User: The target is the CRISPR-associated endoribonuclease Cas2 from Cyanophyceae.

Target sequence: MLLYIVVYDIPCDKRRKKVSDLLEGYRQRVQYSVFESVLTASKYDELRKRLRKRVKSEEDSLRFYPISHHPPV

Starting nanobody, numbered sequentially: EVQLVESGGGVVQPGGSLRLSCAASGSTISGRILAWYRQAPGKQRELVALITMSGRIVSADSVKGRFTISRVNAKDTVYLQMNSLRPEDTALYYCYMLIVSGGTLSEYWGQGTLVTVSS

Predicted starting complex, target first:
């Protein structure tokens, strides 16, 4: 299980609502256009694919941040 | 400047207990993602326990029931209570904080505190 942060910026109200509704099923909005979710790798892959189908890559921003162990800088 | 300083590491016998502390300065810890990671010799760094922005706790299977992450926001301090310690828990333990603001993510790591579990 890992923590995933999903950040989106979607100008279209209809697409934004569809993305927001999908993410609500995976748990927790933590800021405007920011969700966090604790998922297995397989559930994360499923979520990522479902979200990609709901956005237009030319107009929308959808970013995924798996919380990872980067070495100290 | 945001800084994380760990303390509380040391040498302990198998079955013993130890509490690690991580003092944050330059930022509050309230509403942040907070975690402990560890790195044993010759191994990759791994997540031990994490507190999400909403306060949910996630722990590695290898430490469930033995280690507890906690925090005291008023002290800007994160803790790791380690019970029933085993030799395989020997590692350098790192405090981690992630600040998420306006879609920007900023990661902060401590320098680490050494925990040695040996007879």
């Amino acid at each position: 299980m890992l923590l995933y942060i999903v950040v989106y910026d979607i100008p279209c109200d209809k697409r934004r609502k569809k993305v927001s509704d999908l993410l609500e099923g995976y748990r927790q909005r933590v800021q405007y256009s920011v969700f966090e979710s604790v998922l297995t790798a397989s559930k994360y892959d499923e979520l990522r694919k479902r979200l990609r189908k709901r956005v237009k890559s030319e107009e929308d921003s959808l970013r995924f941040y798996p919380i990872s162990h980067h070495p100290p800088v | 400047e945001v800084q994380l300083v760990e303390s509380g590491g040391g040498v302990v016998q198998p079955g013993g207990s130890l509490r690690l502390s991580c003092a944050a300065s330059g930022s509050t810890i309230s509403g942040r993602i907070l975690a402990w990671y560890r790195q044993a010799p010759g191994k990759q760094r791994e997540l031990v326990a994490l507190i999400t922005m909403s306060g949910r706790i996630v722990s590695a299977d290898s430490v469930k029931g033995r280690f507890t992450i906690s925090r005291v926001n008023a002290k800007d301090t994160v803790y790791l209570q380690m019970n029933s310690l085993r030799p395989e828990d020997t590692a350098l333990y790192y405090c981690y904080m992630l600040i998420v603001s306006g879609g920007t993510l900023s990661e902060y790591w401590g320098q680490g505190t050494l925990v040695t579990v040996s007879s």

Reply: Every structure and effect described here comes from a computed prediction of the interface, and none is measured.

User: What does R56Y do in the nanobody's CDR2?

Reply: It is predicted to leave binding essentially unchanged. Arg56 rests against the target's Val38, with its positive charge close to that of the target's Arg27. Tyr56 removes the charge pairing and touches both residues, while the binder's Ser54 loses contact with the target's Gln28. Relieving the apparent repulsion brings no net gain, so the starting sequence remains the working design.

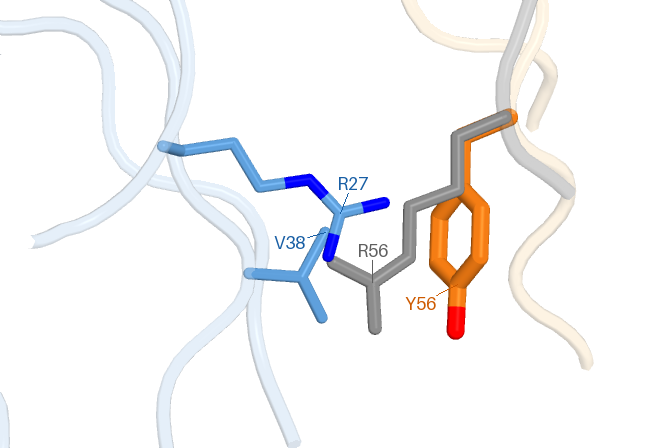
R56Y near the target's Arg27 and Val38, with the old side chain gray, the new one orange and target residues blue. Only one of the repeated predictions is pictured each time, with dashes for its possible hydrogen bonds; the text follows the consensus of the predictions, so the two can differ.

User: What about S54G, in the same loop?

Reply: Predicted binding stays about the same. Ser54 touches the target's Gln28 and hydrogen-bonds to its Glu36 through both side chain and backbone. Glycine keeps only the backbone bond, which suggests that the hydroxyl is dispensable here. The substitution is not kept.

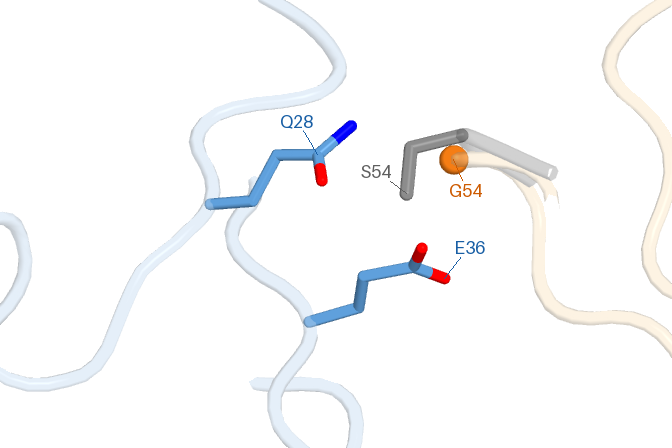
S54G with the target's Gln28 and Glu36.

User: And S54Y/R56M/L105W, spanning CDR2 and CDR3?

Reply: This mutant is a poorer predicted binder and is set aside. It has no reliably modelled position on the target, so its contacts are unknown. Large rings replace Ser54, beside the target's Glu36, and Leu105, against its Tyr65, while methionine replaces Arg56. Crowding is plausible, but no single substitution can be blamed.

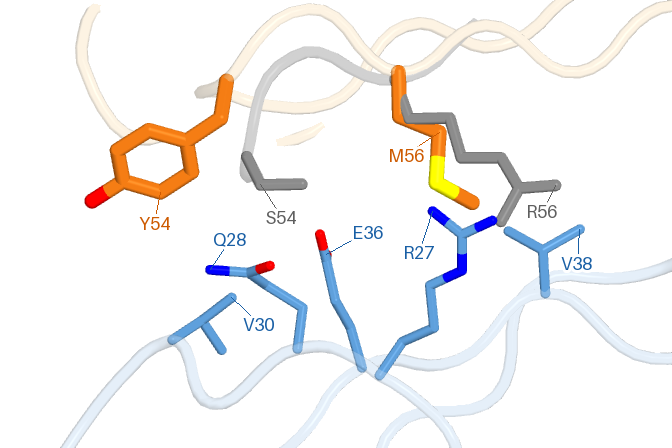
S54Y and R56M overlaid on the earlier design's pose, with the target's Arg27, Gln28, Val30, Glu36 and Val38.

User: How does G103L in CDR3 fare?

Reply: It is predicted to stabilize the complex greatly, and this mutant becomes the working design. Gly103 only grazes the target's Val7, Arg63 and Tyr65. Leu103 lies across the strand residues Val7, Tyr8, Asp9 and Ser61, and its backbone hydrogen-bonds to Arg63. Elsewhere, the binder's framework Leu47 gains a backbone pairing with the target's His69, and the binder's Leu98 shifts from Ile67 to Tyr65.

The leucine probably covers surface that glycine leaves bare. The bond to Arg63 seems insufficient alone, since it also appears in the R56Y mutant without benefit.

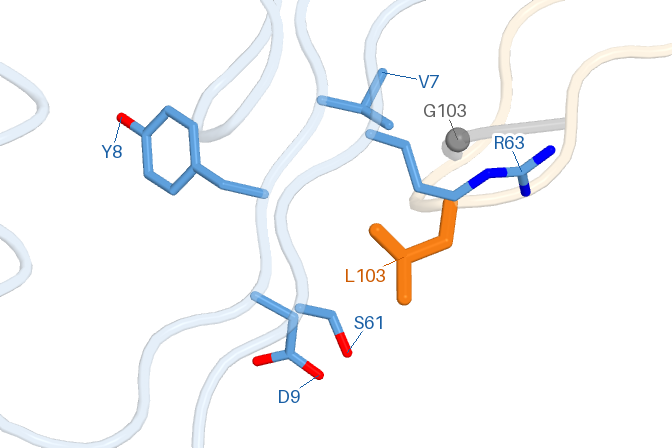
G103L with the target's Val7, Tyr8, Asp9, Ser61 and Arg63.

User: What happens with M53R in CDR2?

Reply: Binding is predicted to diminish sharply, so methionine stays. Met53 nestles against the target's Val30 and Gln31, with its backbone bonded to Glu36. The arginine mutant cannot be placed with confidence. Although Glu36 offers an opposite charge nearby, the likely reading is that this site suits a nonpolar side chain and cannot accommodate a partly buried charge.

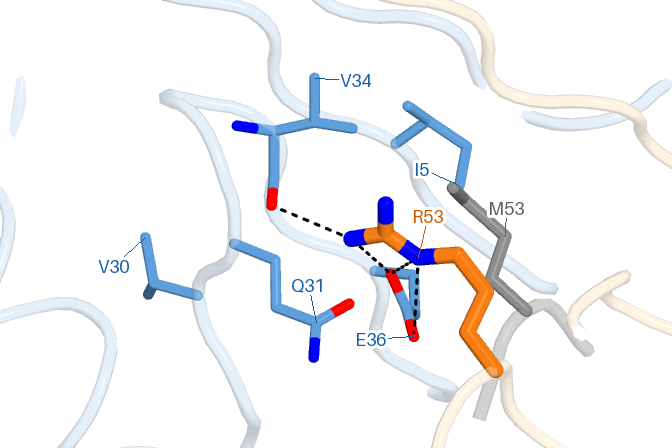
M53R with the target's Ile5, Val30, Gln31, Val34 and Glu36.

User: What does a proline do in CDR3, with L105P?

Reply: It makes no appreciable difference to predicted binding. Pro105 sits against the target's Tyr65, as leucine does. Among its binder neighbors, Val100 gains contact with the target's Ile5, and Leu103 and Thr104 make new contacts with Arg63. The loop appears to tolerate the rigid ring without profiting from it, and Leu105 is retained.

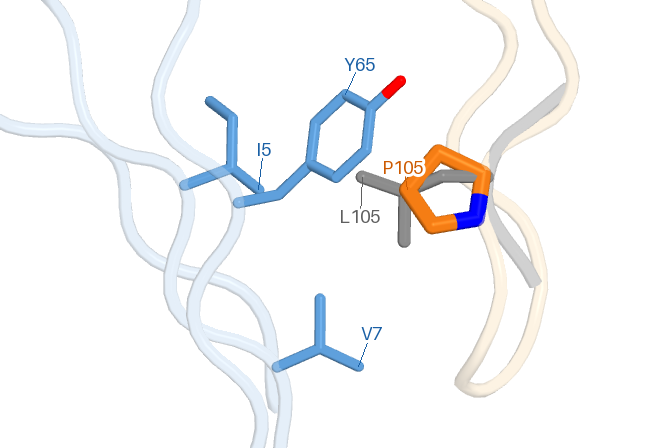
L105P with the target's Ile5, Val7 and Tyr65.

User: How about T52N/S54R/L103Y?

Reply: The combination is predicted to destabilize the complex severely and is dropped. No dependable binding arrangement emerges. In the working design, Thr52 touches the target's Leu3, both Thr52 and Ser54 bond to its Glu36, and Leu103 covers the patch around its Val7. Larger side chains could disturb either region, but their effects cannot be separated.

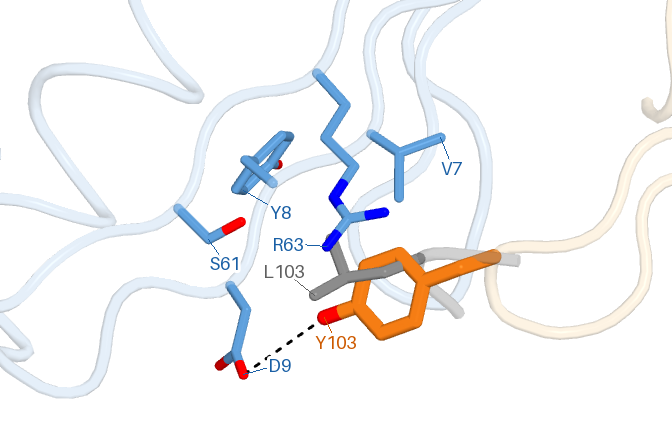
L103Y with the target's Val7, Tyr8, Asp9, Ser61 and Arg63.

User: And I33T/G102S/L105K, in CDR1 and CDR3?

Reply: Predicted binding is about level with the working design, which stays as it is. Ile33 leans on the target's Leu3 and Ile5, which the smaller threonine hardly reaches. Ser102 adds a backbone hydrogen bond to the target's Arg63, and Lys105 keeps the contact with Tyr65, probably through its hydrocarbon stem. Other binder residues, including Met53 and Val100, exchange partners, so gains and losses may cancel.

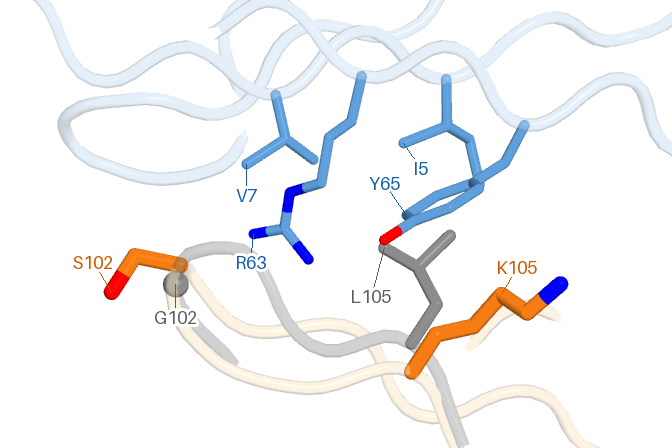
G102S and L105K with the target's Ile5, Val7, Arg63 and Tyr65.

User: What does G102S do by itself?

Reply: Alone, it gives a poorer predicted binder and is not adopted. Gly102 lightly brushes the target's Val7, Gln31 and Val34, whereas Ser102 again makes the backbone bond to Arg63. However, the binder's Leu98 loses Tyr65, Val100 loses Val34, and Met53 trades Gln31 for Ile5 and Glu36. The new bond may not repay that rearrangement. The previous mutant shares these shifts, so its other substitutions may compensate in some way.

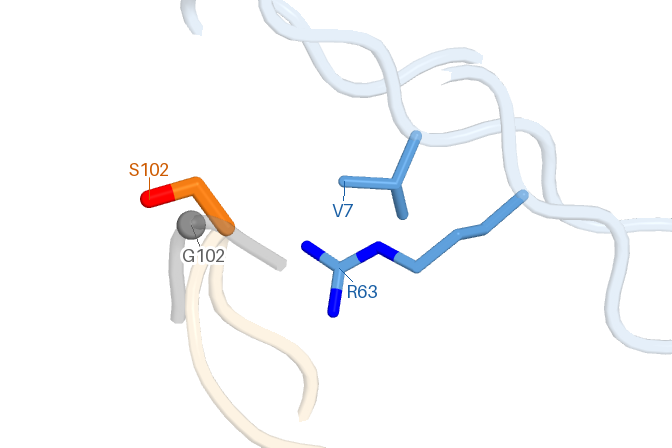
G102S with the target's Val7 and Arg63.

User: What about Y96W, at the base of CDR3?

Reply: It is predicted to diminish binding, and Tyr96 stays. The tyrosine makes only glancing contact with the target's Tyr65 and Ile67. Tryptophan settles against Ile67, but the binder's Glu107 loses its hydrogen bond to Tyr65. The larger ring may cost more in that polar interaction than it earns in packing.

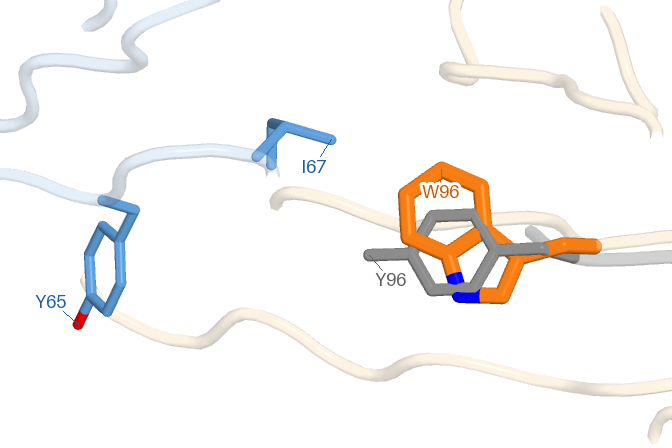
Y96W with the target's Tyr65 and Ile67.

User: How does I33D/S54E/L105F turn out?

Reply: It is a much poorer predicted binder and goes no further. Its placement is too uncertain to give new contacts. Asp33 would bring a charge to the target's nonpolar Leu3 and Ile5, and Glu54 would replace a hydrogen-bond donor to the target's Glu36 with a like charge. Either could be costly, and a contribution from Phe105 near Tyr65 cannot be excluded.

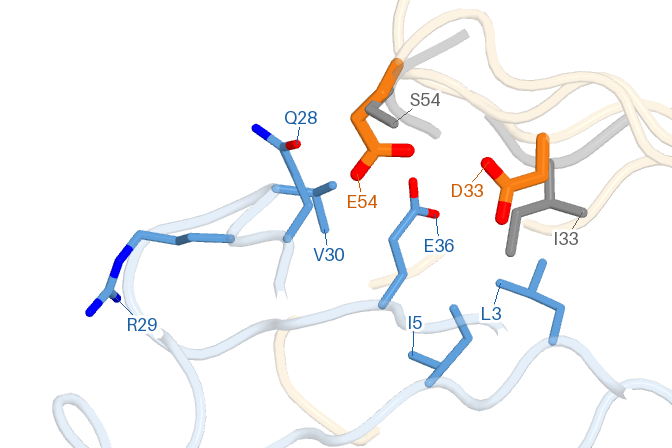
S54E and I33D overlaid on the earlier design's pose, with the target's Leu3, Ile5, Gln28, Arg29, Val30 and Glu36.

User: What is the effect of T52S/T104I/S106T?

Reply: Together they are predicted to boost binding, and all three enter the working design. In CDR2, Ser52 keeps threonine's contact with the target's Leu3 and its hydrogen bond to Glu36, though it no longer presses against that glutamate. CDR3 positions 104 and 106 have no persistent target contact before or after, and the binder's Leu103 loses the target's Tyr8. These contacts do not explain the gain. The branched Ile104 and Thr106 might favor the loop's bound shape, but no substitution can be credited individually.

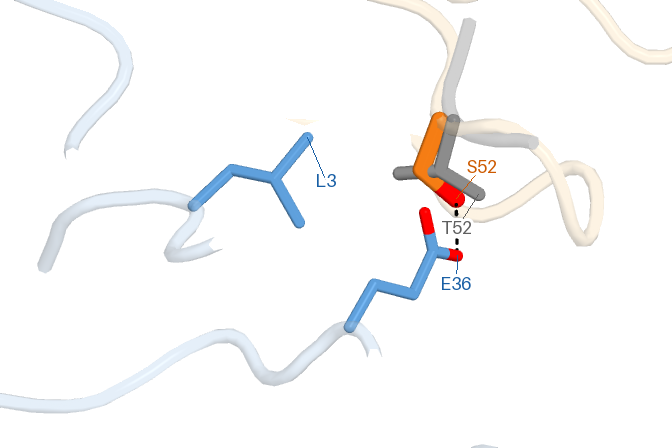
T52S with the target's Leu3 and Glu36.

User: And S54T, which adds just a methyl group?

Reply: It is predicted to destabilize the complex markedly, so Ser54 remains. Thr54 preserves serine's hydrogen bonds to the target's Glu36 and adds packing against Gln28 and Glu36, while the binder's Met53 gains contact with Ile5 and Glu36. Nothing in those contacts accounts for the loss. Since glycine is tolerated in the starting design, one possibility is that this part of the loop accepts only a small, unbranched residue.

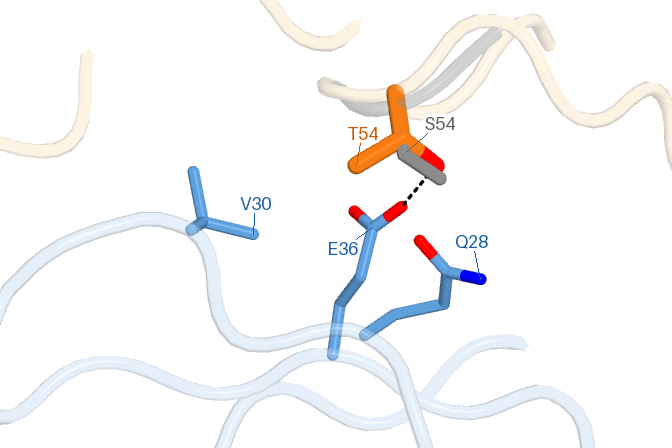
S54T with the target's Gln28, Val30 and Glu36.

User: What does V58F do in CDR2?

Reply: Predicted binding diminishes steeply, and the substitution is rejected. Val58 touches the target's Val38, but phenylalanine finds no lasting partner. The binder's Ile33 moves from Leu3 to Ile67, and its framework Tyr37 loses both a hydrogen bond to the target's Ser68 backbone and contact with Pro71. Leu103 regains Tyr8 and Ser61, apparently too little to compensate. The rigid ring seems to fit poorly and shift the wider interface.

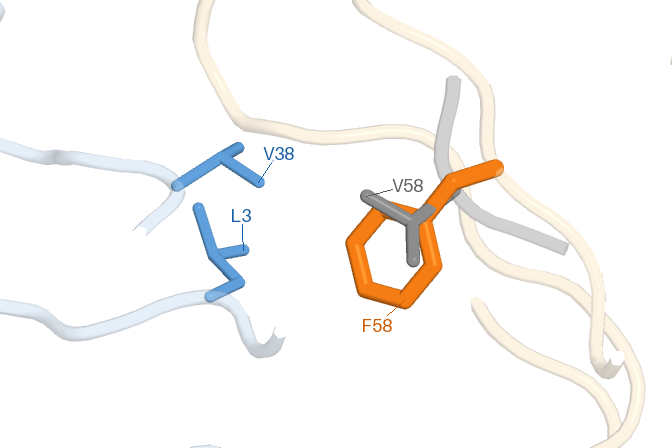
V58F with the target's Leu3 and Val38.

User: How about S52W?

Reply: This mutant is a far poorer predicted binder, and serine is kept. Trp52 spreads over the target's Leu3, Ile5, Glu36 and Ile67 but gives up serine's hydrogen bond to Glu36. The binder's Ile33 loses Leu3, its Tyr37 slides from Ser68 and Pro71 to Ile67 and His70, and its Arg56 approaches the target's like-charged Arg27. Despite its broader contact, tryptophan appears to displace its neighbors at a site suited to a small hydroxyl-bearing residue.

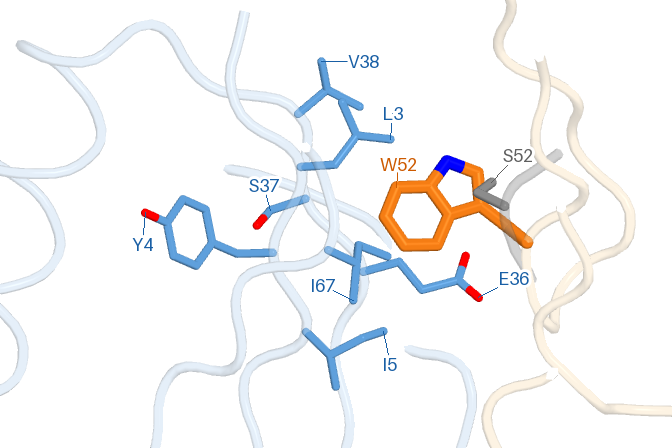
S52W with the target's Leu3, Tyr4, Ile5, Glu36, Ser37, Val38 and Ile67.

User: What happens with S52Y/R56F/L103Q?

Reply: The complex is predicted to be strongly destabilized, so none of these is carried forward. The mutant has no trustworthy docked structure. Tyr52 may crowd the site by the target's Leu3 and Glu36, as tryptophan seems to, and Gln103 puts a polar group where leucine meets the target's Val7. Phe56 resembles the tyrosine tolerated earlier, but the individual costs are unresolved.

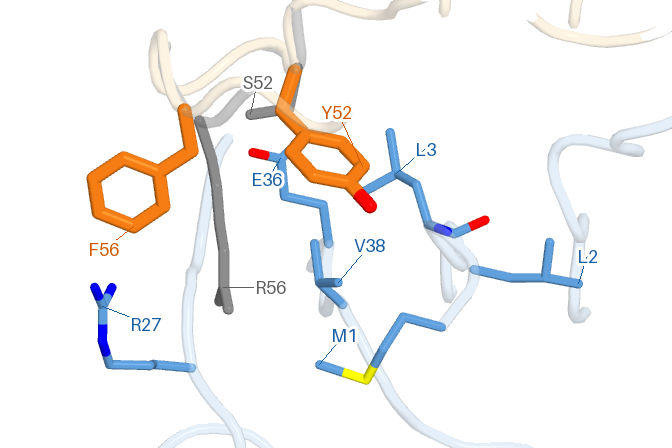
S52Y and R56F overlaid on the earlier design's pose, with the target's Met1, Leu2, Leu3, Arg27, Glu36 and Val38.

User: And V58M in CDR2?

Reply: It is predicted to stabilize the complex and joins the working design. Met58 maintains valine's contact with the target's Val38. The binder's Ile33 gains Ile67, and Leu103 regains Tyr8 and Ser61. Those gains also occur with phenylalanine, so they are probably not the whole explanation. Methionine's flexible chain may add nonpolar bulk while staying on Val38 and leaving the binder's Tyr37 contacts intact.

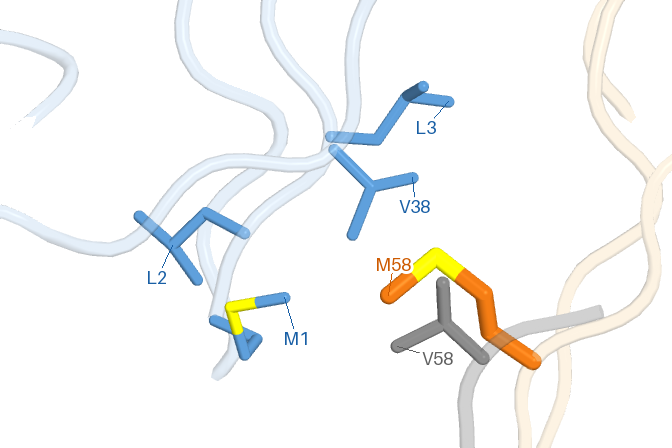
V58M with the target's Met1, Leu2, Leu3 and Val38.

User: What does S101R do in CDR3?

Reply: It has a negligible effect on predicted binding and is not kept. Serine and arginine both merely skim the target's Gln31. The position probably faces mostly toward solvent, where a long, charged side chain costs little and finds no useful partner.

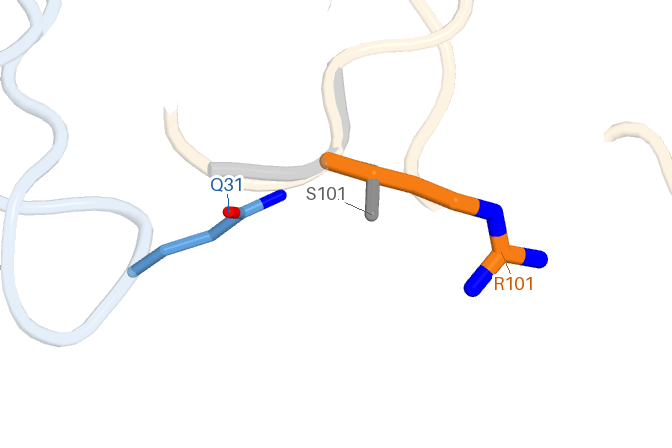
S101R with the target's Gln31.

User: And G102L next door?

Reply: It is predicted to diminish binding, so Gly102 stays. Glycine lies lightly against the target's Val7, Gln31 and Val34, whereas leucine makes no consistent contact, and the binder's Leu103 loses Tyr8 and Ser61. Given that serine alone is also unfavorable, glycine may allow a backbone shape that seats the surrounding CDR3 residues well.

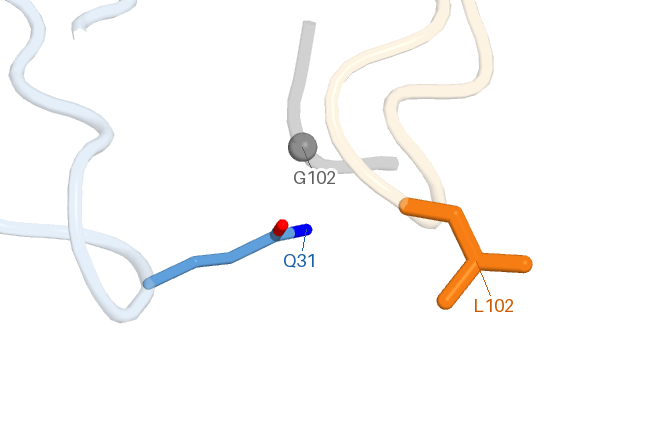
G102L with the target's Gln31.

User: Which design is best overall?

Reply: The working design carrying T52S/V58M/G103L/T104I/S106T is a far better predicted binder than the starting nanobody, and its interface is modelled with confidence.

Final sequence: EVQLVESGGGVVQPGGSLRLSCAASGSTISGRILAWYRQAPGKQRELVALISMSGRIMSADSVKGRFTISRVNAKDTVYLQMNSLRPEDTALYYCYMLIVSGLILTEYWGQGTLVTVSS

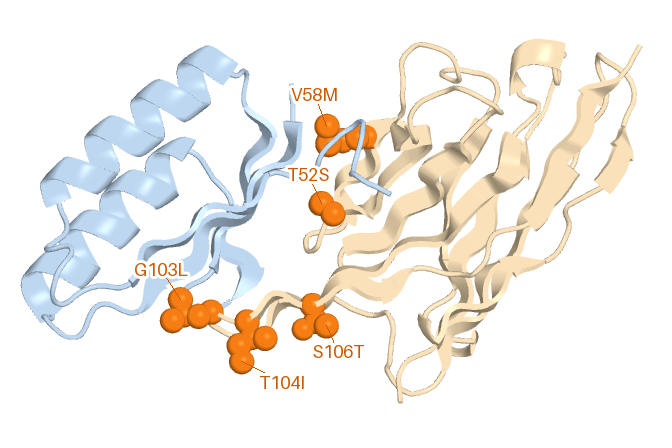
The whole final complex, with the target pale blue, the binder pale orange and side chains that differ from the start as orange spheres.

User: What does this target want from a binder?

Reply: The predictions favor nonpolar coverage of its strands, secured by hydrogen bonds. In CDR3, leucine at 103 gives the clearest gain, covering the target's Val7 and its neighbors. The binder's Ile33, Leu50, Leu98, Val100 and Leu105 cover Leu3, Ile5, Val34, Tyr65 and Ile67, with Glu107 bonding to Tyr65. Framework residues Tyr37, Gln44, Arg45, Leu47 and Trp109 hold the target's loop from Ser68 to Pro71.

In CDR2, the predictions favor small residues at 52 and 54, where serines bond to the target's Glu36, along with methionine at 53 against Val30 and a flexible nonpolar residue at 58 against Val38. Binder positions 56, 101 and 105 appear more forgiving, while 102 is best left as glycine.

They disfavor tryptophan at 52 or 96, phenylalanine at 58, arginine at 53 and even threonine at 54. Added contact tends to help predicted binding only when the side chain fits without unseating its neighbors.